The patch of target that this binder covers is mixed. One part is nonpolar, with leucines, valines, a tryptophan and a phenylalanine. Beside it sit arginines that carry positive charge, an aspartate that carries negative charge, and a glycine-rich loop whose backbone is open to hydrogen bonds. The target is CcmA from Oceanospirillales, the ATPase of a heme-transporting system used in cytochrome c biogenesis. Every structure and binding effect here is computed, taken from a structure prediction model's scoring of the interface; nothing was measured.

Target sequence: MPNTAQPAPTEPVLAARRLSCERDERLLFSDLALQLAPGEALRIAGRNGSGKTTLMRGLVGLNIEVTGAVDWAETPSGAVPWLYVGHRPGISAHLTVVENLRFLAHLRDLDPDPAALAAALEAVDLSAFDDSLGHQLSAGQQRRVLLALLYLPGLPRCWVLDEPFTALDRQGVAALEAHLRAHCEQGGSLLFSTHHEPAGFVYRTLQLDTQAAAAAEAG
Starting binder sequence: MRLELYPGEEEVYEFEVYDEENGEIVTVRVTLSRPSPNLVQARDEDNVFLFEVRPKSVKILYIESEGSDLDLSFSIALSLRELLKKFRKKLQ

This is the structural model for those sequences.
């Protein structure tokens, strides 16, 4: 067998094809394809119930009802190239904010020093709450602890973010947009869902409503 | 455990976890599945967990809980990670 290893000029971080999902006898999407290149941002758009979360969860292996081929780029370590941040809070009620962030990082084999932890919490406007316990935080603040992960060093290059702006005020939205822009400018990739169109960085849009709307008109 | 857990298959596993908040031992029953060769999903009534399982490492990729006791969910995830570390040879 000849050696056919060939570098692709724009090898994708994610290539998915023939994606299909039916839920409750309703077709959410079928024969859907998408690609994500290094440095690229792809917005998944659509109304609630159009399949945005279902699609994203299927791509990362959290929803086995999504069928099709999903190919993520290989990494030197063999680890997945993605970090998934869902829309639900996932912090300990009994740990402080700083302890929660450190714990979440350690679960992923990251060992950020105290300065990195402090900088991440400052970036999501939680510095005033670093000694607060998880149960003392609002749902929005708990969400911000999870988002603080995005500011730590050593993360996977592709970020898969489900409604990352929802719990943020205007200043927080602008800060996250700037962070996501910098991530993509440095060669990172982004797959995200949002109800509104973010400003401040370049992205493509995959519109799921078009597929659902076409199916509804045919019925 | 992985040697009996092929793509498309599910396996139910039961184990005990200490619930610090309520001071009791609870029996947890999870359904394990493999969405891809190096991933293991675990699911129970309230939780979904995703693990990356490699020959020399097991990482928690995601924890989701519908319940109010997220600390129990974390304890479950840590116990499952240790379980998967013990059986990762079967996952090769």

In the starting model, the binder lays strands 3 to 5 and its first helix against the target. Binder L50, L61 and Y62 cover target L62, V80, W82 and Y84, while binder E64 pairs with target R57 and R88. On the helix, binder L70, D71, F74 and L78 face the target stretch from G90 to H94, along with F103. This design is the first template. Each variant is compared with the current template and replaces it only if it is predicted to bind better.

With respect to the target, does the P35K, I60K, F74W variant of the binder bind more tightly than the template?

Prediction: No; binding is far weaker, and the template stays. In the template, loop residue P35 touches target G61, strand 5 residue I60 covers target L107, and helix residue F74 sits against target I91, S92 and F103. The model finds no trustworthy placement for the variant, so its new contacts can't be read. A likely cost is the lysine at 60, which would set a charge against nonpolar L107, but the three mutations are not separated.

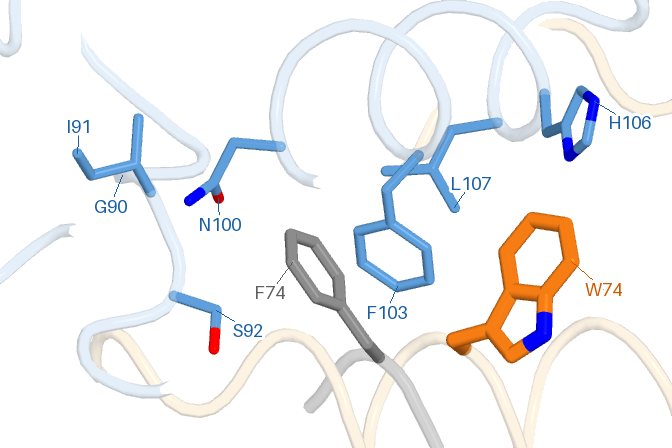
F74W on the binder, with the old side chain gray, the new one orange and target residues including I91, S92 and F103 in blue. Dashes in these pictures mark polar contacts in a single prediction; the text counts only contacts that most of the models share.

I'm sorry to bother you, but could you say whether L50I together with D71Y is a favourable change for binding the target?

Prediction: No, unfavourable, and by a large margin; the template is kept. L50, on strand 4, rests on target L62 and W82. D71, on the helix, hydrogen-bonds to target S92 and H94. The variant has no reliable modelled position. Tyrosine is much bulkier than aspartate and has no negative charge, so it may not fit the same space, though L50I could share the blame.

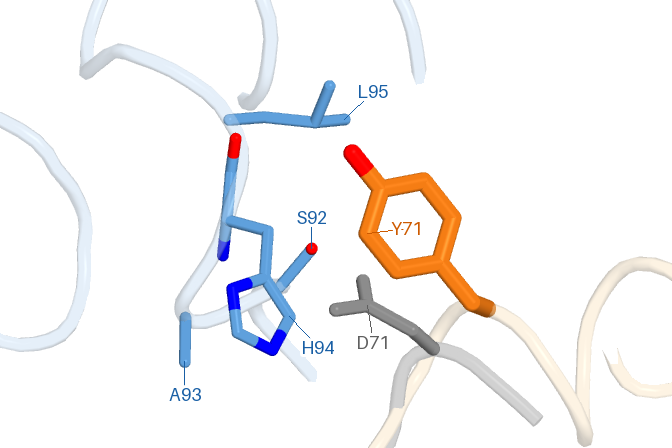
D71Y on the binder helix, near target S92, A93, H94 and L95.

Determine whether binding rises after E64W and D71T.

Prediction: No, it falls sharply, and the template is unchanged. E64, on strand 5, forms salt bridges with target R57 and R88, and D71 makes the hydrogen bonds to S92 and H94 described above. The model again gives no dependable pose. Both mutations remove a negative charge, and the loss at 64 probably matters because two target arginines sit there. The pair can't be split.

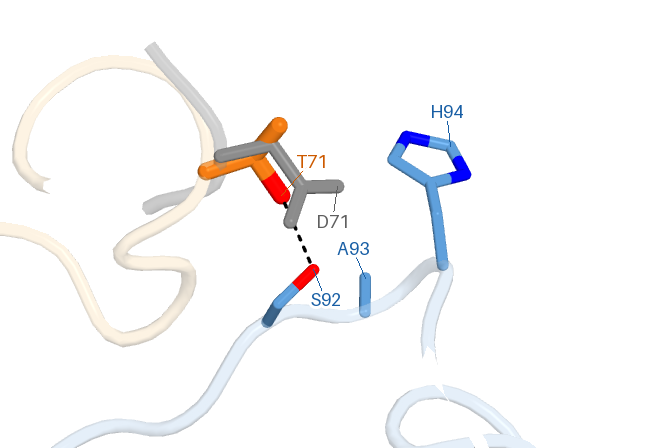
D71T on the binder helix, near target S92, A93 and H94.

Could E66K with L70Y weaken the interaction with the target?

Prediction: Unlikely; it should strengthen it, and this variant becomes the template. Loop residue E66 loses its salt bridge with target R88, but K66 hydrogen-bonds to R88 through its own backbone. On the helix, L70 touches target G90 and I91, whereas Y70 contacts P89 and G90 and hydrogen-bonds to the backbone of P89. Binder R43 also gains a hydrogen bond to the backbone of target L62. Tyrosine probably helps by pairing an aromatic ring with a polar hydroxyl, though the two mutations came together.

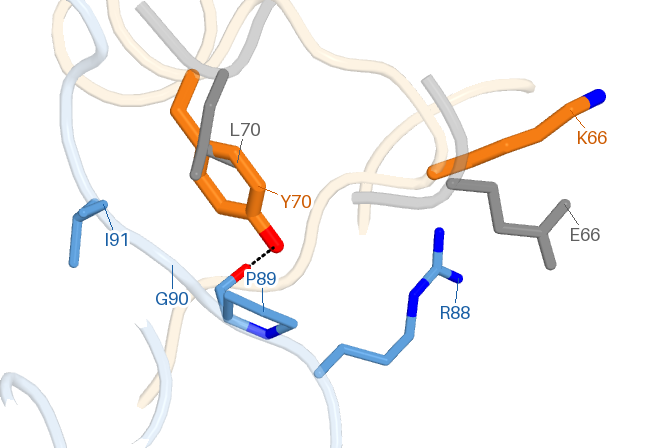
L70Y and E66K on the binder, near target R88, P89, G90 and I91.

With respect to the target, does the Y70F, F74Y variant bind more tightly than the template?

Prediction: No; binding is weaker, and the template holds. F70 loses the hydrogen bond to the backbone of P89 and rests on target G90 and I91 instead. Y74 gives up I91, keeps S92 and F103, and reaches L107. The likely reason is that one hydroxyl is removed where it had a polar partner and another is added in a largely nonpolar spot. Neither mutation is tested alone.

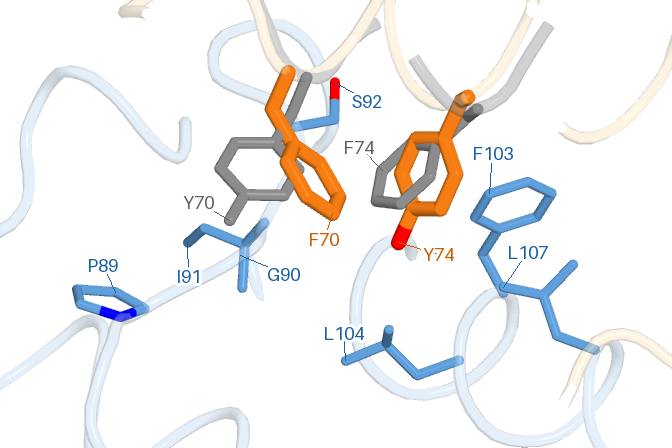
F74Y and Y70F on the binder helix, near target residues including P89, I91, S92 and F103.

I'm sorry to bother you again, but is Y70T with D71L a favourable change for binding the target?

Prediction: Neutral, neither favourable nor harmful, so the template stays. T70 touches target G90, I91 and S92 and hydrogen-bonds to the backbone of I91. L71 loses D71's hydrogen bond to S92 and makes only slight contact with S92 and L95. Elsewhere K66 gains contact with R88, while R43 loses its hydrogen bond to L62. Threonine still offers a hydroxyl, which may help offset what is lost next door.

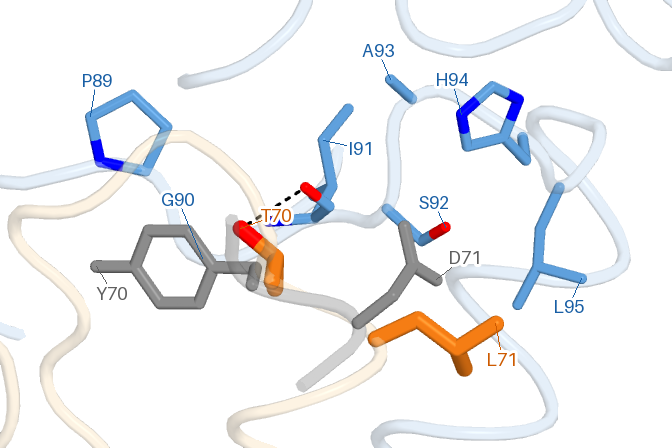
Y70T and D71L on the binder helix, near target residues P89 to L95.

Determine whether binding rises after L50K, R54E and Y62E.

Prediction: No, it falls by a large margin, and the template remains. All three residues lie on the strands. L50 covers target L62 and W82, Y62 covers L62 and Y84, and R54 hydrogen-bonds to the backbone of target G78. The variant has no pose worth reading. The likely problem is that K50 and E62 bring charge to a nonpolar, aromatic part of the target. R54E also reverses a charge, and its share is unknown.

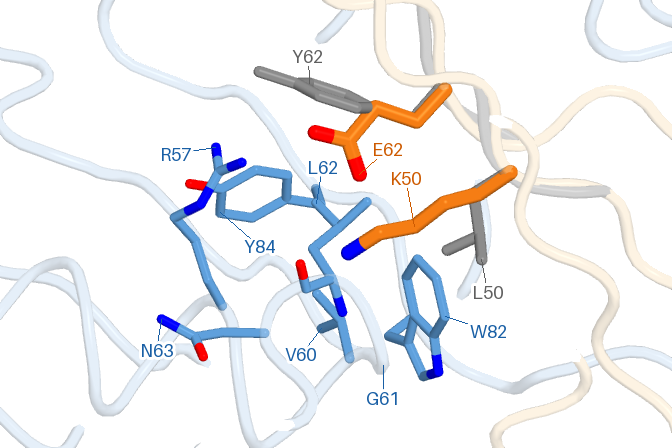
Y62E and L50K laid onto the earlier design's pose, near target residues including L62, W82 and Y84.

Could L39Y with I60D weaken the interaction with the target?

Prediction: Yes, it likely weakens it greatly, and the template stands. L39, on strand 3, only grazes target V60 and V80, while I60 rests on target L107. The model can't place this variant with confidence. Aspartate at 60 would put a negative charge against a leucine, a plausible cost that also fits the poor showing of the earlier variant with lysine there. L39Y may contribute too.

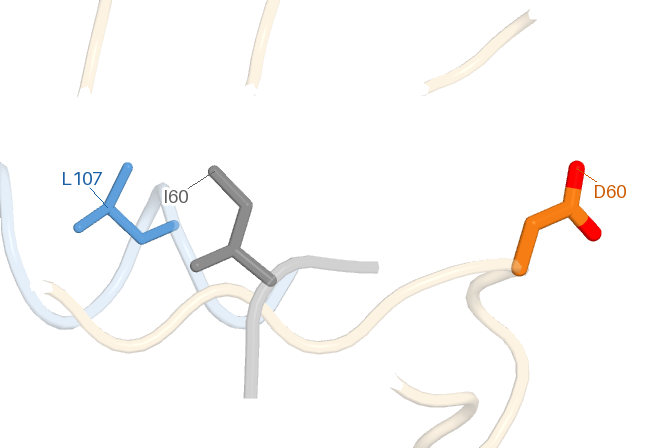
I60D laid onto the earlier design's pose, near target L107.

With respect to the target, does the L61E, F74R variant bind more tightly than the template?

Prediction: No; binding is far weaker, and the template is kept. This time the contacts can be read. On strand 5, E61 keeps target W82 but loses V80. On the helix, R74 keeps F103 but loses I91 and S92. Binder R54 gains a salt bridge with target D109, yet R43 loses its hydrogen bond to L62. The likely reason is that two charged side chains replace nonpolar ones in greasy surroundings.

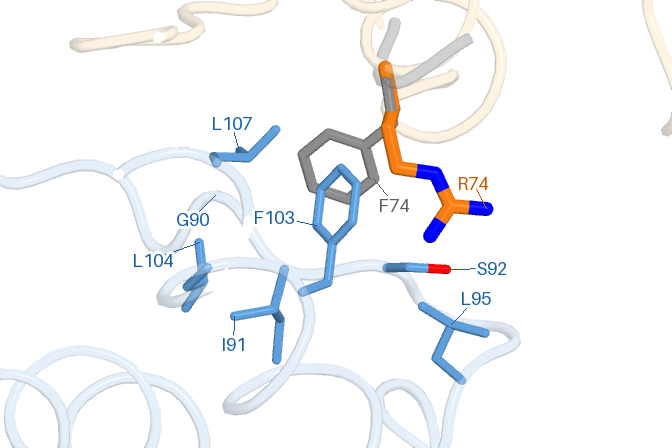
F74R on the binder helix, near target residues including I91, S92, F103 and L107.

Sorry to trouble you once more, but is S33A with V48I a favourable change for binding the target?

Prediction: Yes, favourable, and the variant becomes the template. The contacts account for little of this. S33, on strand 2, has no lasting target contact, and A33 only brushes I64. On strand 4, V48 grazes target L62, and I48 grazes both R57 and L62. R43 loses its hydrogen bond to L62 but no longer sits close to the like-charged R57. Isoleucine's slightly larger nonpolar side chain may help beside L62.

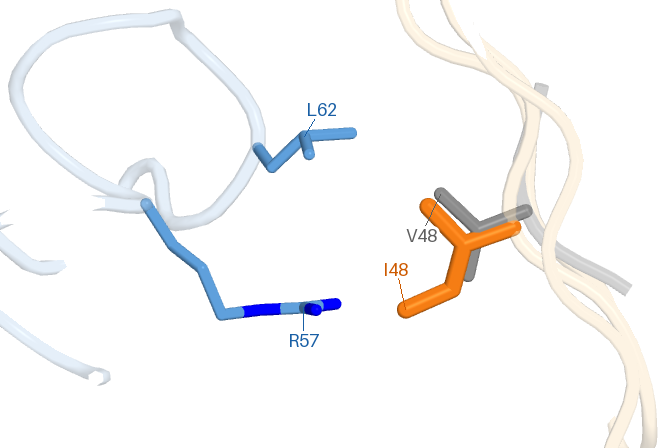
V48I on binder strand 4, near target R57 and L62.

Determine whether binding rises after E21L and E52F.

Prediction: No, it stays flat, and the template doesn't change. Loop residue E21 only skims target H94, while L21 makes fuller contact with it. On strand 4, E52 touches target A79 and hydrogen-bonds to the backbone of V80. F52 loses that hydrogen bond but covers G78, A79 and V80. Contacts from I60 to L107 and from Y62 to G86 also disappear. The extra nonpolar contact probably offsets these losses.

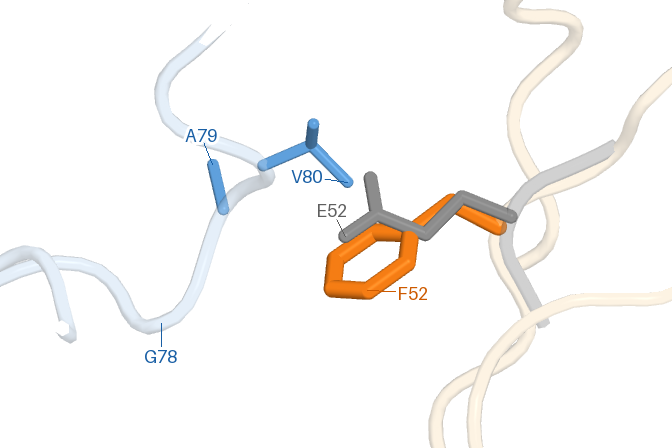
E52F on binder strand 4, near target G78, A79 and V80.

Could E52L, I60M and K66W together weaken the interaction with the target?

Prediction: Yes, it likely weakens it, and the template stays. L52 keeps A79 but loses the hydrogen bond to V80, M60 still covers L107, and W66 lies against target R88. The backbone hydrogen bonds from K66 and S65 to R88 are gone, as is D71's hydrogen bond to the backbone of A93. Losing several polar contacts at once is the likely reason, but no single mutation can be singled out.

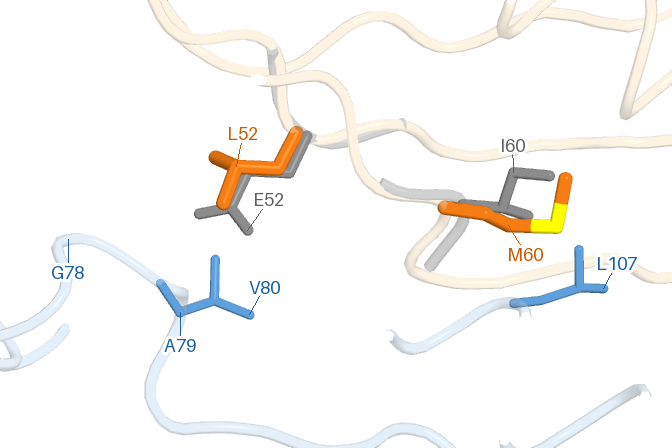
E52L and I60M on the binder strands, near target G78, A79, V80 and L107.

With respect to the target, does the L61I, L78I variant bind more tightly than the template?

Prediction: No; binding is weaker, and the template remains. I61 keeps W82 but loses V80, and helix residue I78 still touches F103. R54 gains a hydrogen bond to the backbone of target S77, while I60 loses L107 and Y62 loses G86. Leucine and isoleucine match in size and polarity, so the contacts explain this result only in part.

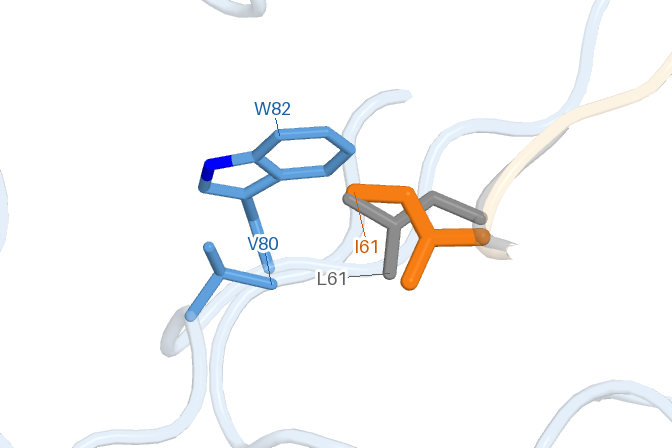
L61I on binder strand 5, near target V80 and W82.

Forgive one more question of this kind: is Y70D with D71S a favourable change for binding the target?

Prediction: No, unfavourable, and the template is kept. D70 loses P89, G90 and the hydrogen bond to the backbone of P89, and touches I91 instead. S71 only grazes S92 and H94, without D71's hydrogen bonds to S92 and to the backbone of A93. F74 gains G90. A likely cost is swapping an aromatic ring for a small charged group beside I91, though D71S may add to it.

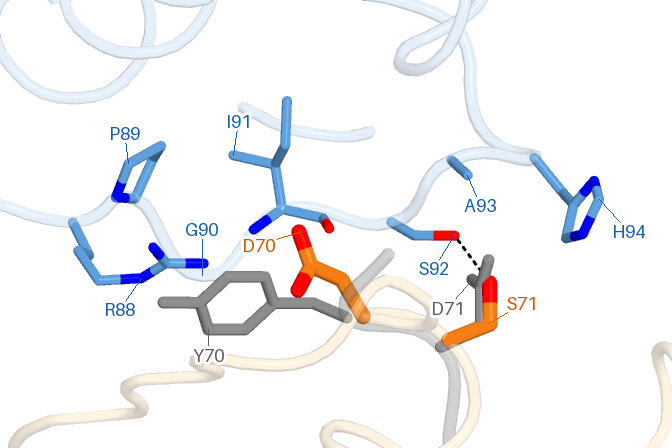
Y70D and D71S on the binder helix, near target residues R88 to H94.

Determine whether binding rises after P7K, Y18I and K59A.

Prediction: Yes, it rises, and this variant becomes the template. K7, in a loop, barely meets target G68, and strand 1 residue 18 has no lasting target contact before or after. On strand 5, K59 lies against target D109, while A59 lies against R108. Binder R54 leaves G78 and forms a salt bridge with D109, S57 hydrogen-bonds to D109, and I48 now rests on L62. Removing the bulky lysine may open D109 to these partners, though the three mutations were made together.

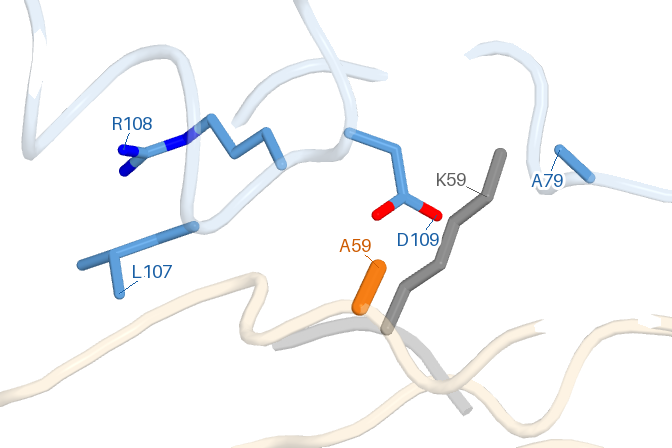
K59A on binder strand 5, near target A79, L107, R108 and D109.

Could E64I with F74N weaken the interaction with the target?

Prediction: Yes, it likely weakens it, and the template stays. I64 touches R57 and L62 but can't form E64's salt bridge with R57. N74 keeps F103 and loses I91 and S92. Y62 gains contact with V85 and a hydrogen bond to the backbone of G86, while I48 loses L62. The likely reasons are a lost charge pair and a small polar side chain where an aromatic one had been, with the shares unknown.

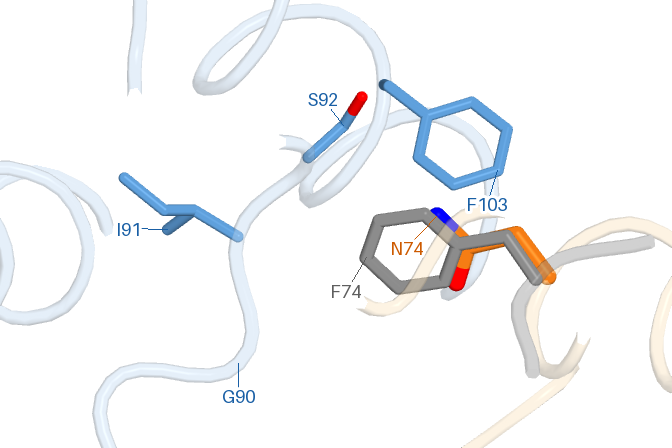
F74N on the binder helix, near target G90, I91, S92 and F103.

The best design overall is therefore the template that carries E66K, L70Y, S33A, V48I, P7K, Y18I and K59A. It is predicted to bind far better than the starting design.

Final binder sequence: MRLELYKGEEEVYEFEVIDEENGEIVTVRVTLARPSPNLVQARDEDNIFLFEVRPKSVAILYIESKGSDYDLSFSIALSLRELLKKFRKKLQ

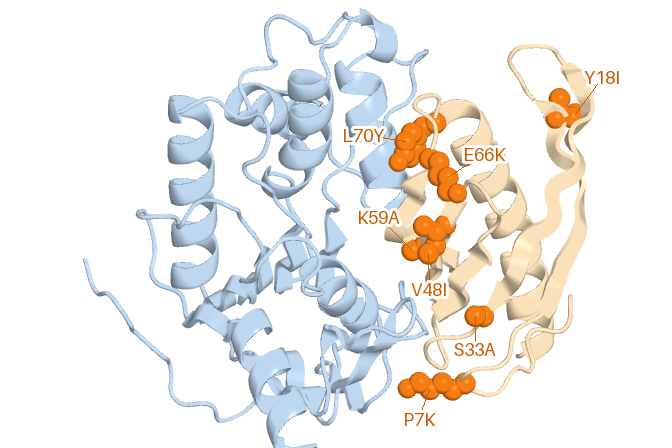
The whole final complex, with the target pale blue, the binder pale orange and the side chains that differ from the start shown as orange spheres.

What does this target want from a binder? On the strands, the predictions favor nonpolar side chains at 48, 50, 60 and 61, facing target L62, W82 and L107, with Y62 beside L62 and Y84. Charge at 50, 60 or 61 appears only in variants that fare far worse. Even close nonpolar swaps at 50, 60 and 61 appear only in losing ones, so leucine, isoleucine and leucine look like the safe choices there.

Charge is favored where it has a partner: E64 with target R57, and R54 with target D109, helped by a small residue at 59. Position 52 looks more tolerant, since phenylalanine came out level in its pair, though leucine was in a losing set.

On the helix, the predictions favor phenylalanine at 74. Tryptophan, tyrosine, arginine and asparagine all appear in weaker variants. Tyrosine suits position 70, where it combines a ring with a hydrogen bond to P89; threonine came out level in its pair, while phenylalanine and aspartate were in losing ones. Aspartate at 71 is a sensible default near S92 and H94, but less certain, because leucine there came out level alongside Y70T. Nearly all of these lessons come from mutations made together, so each is a lead to test one position at a time.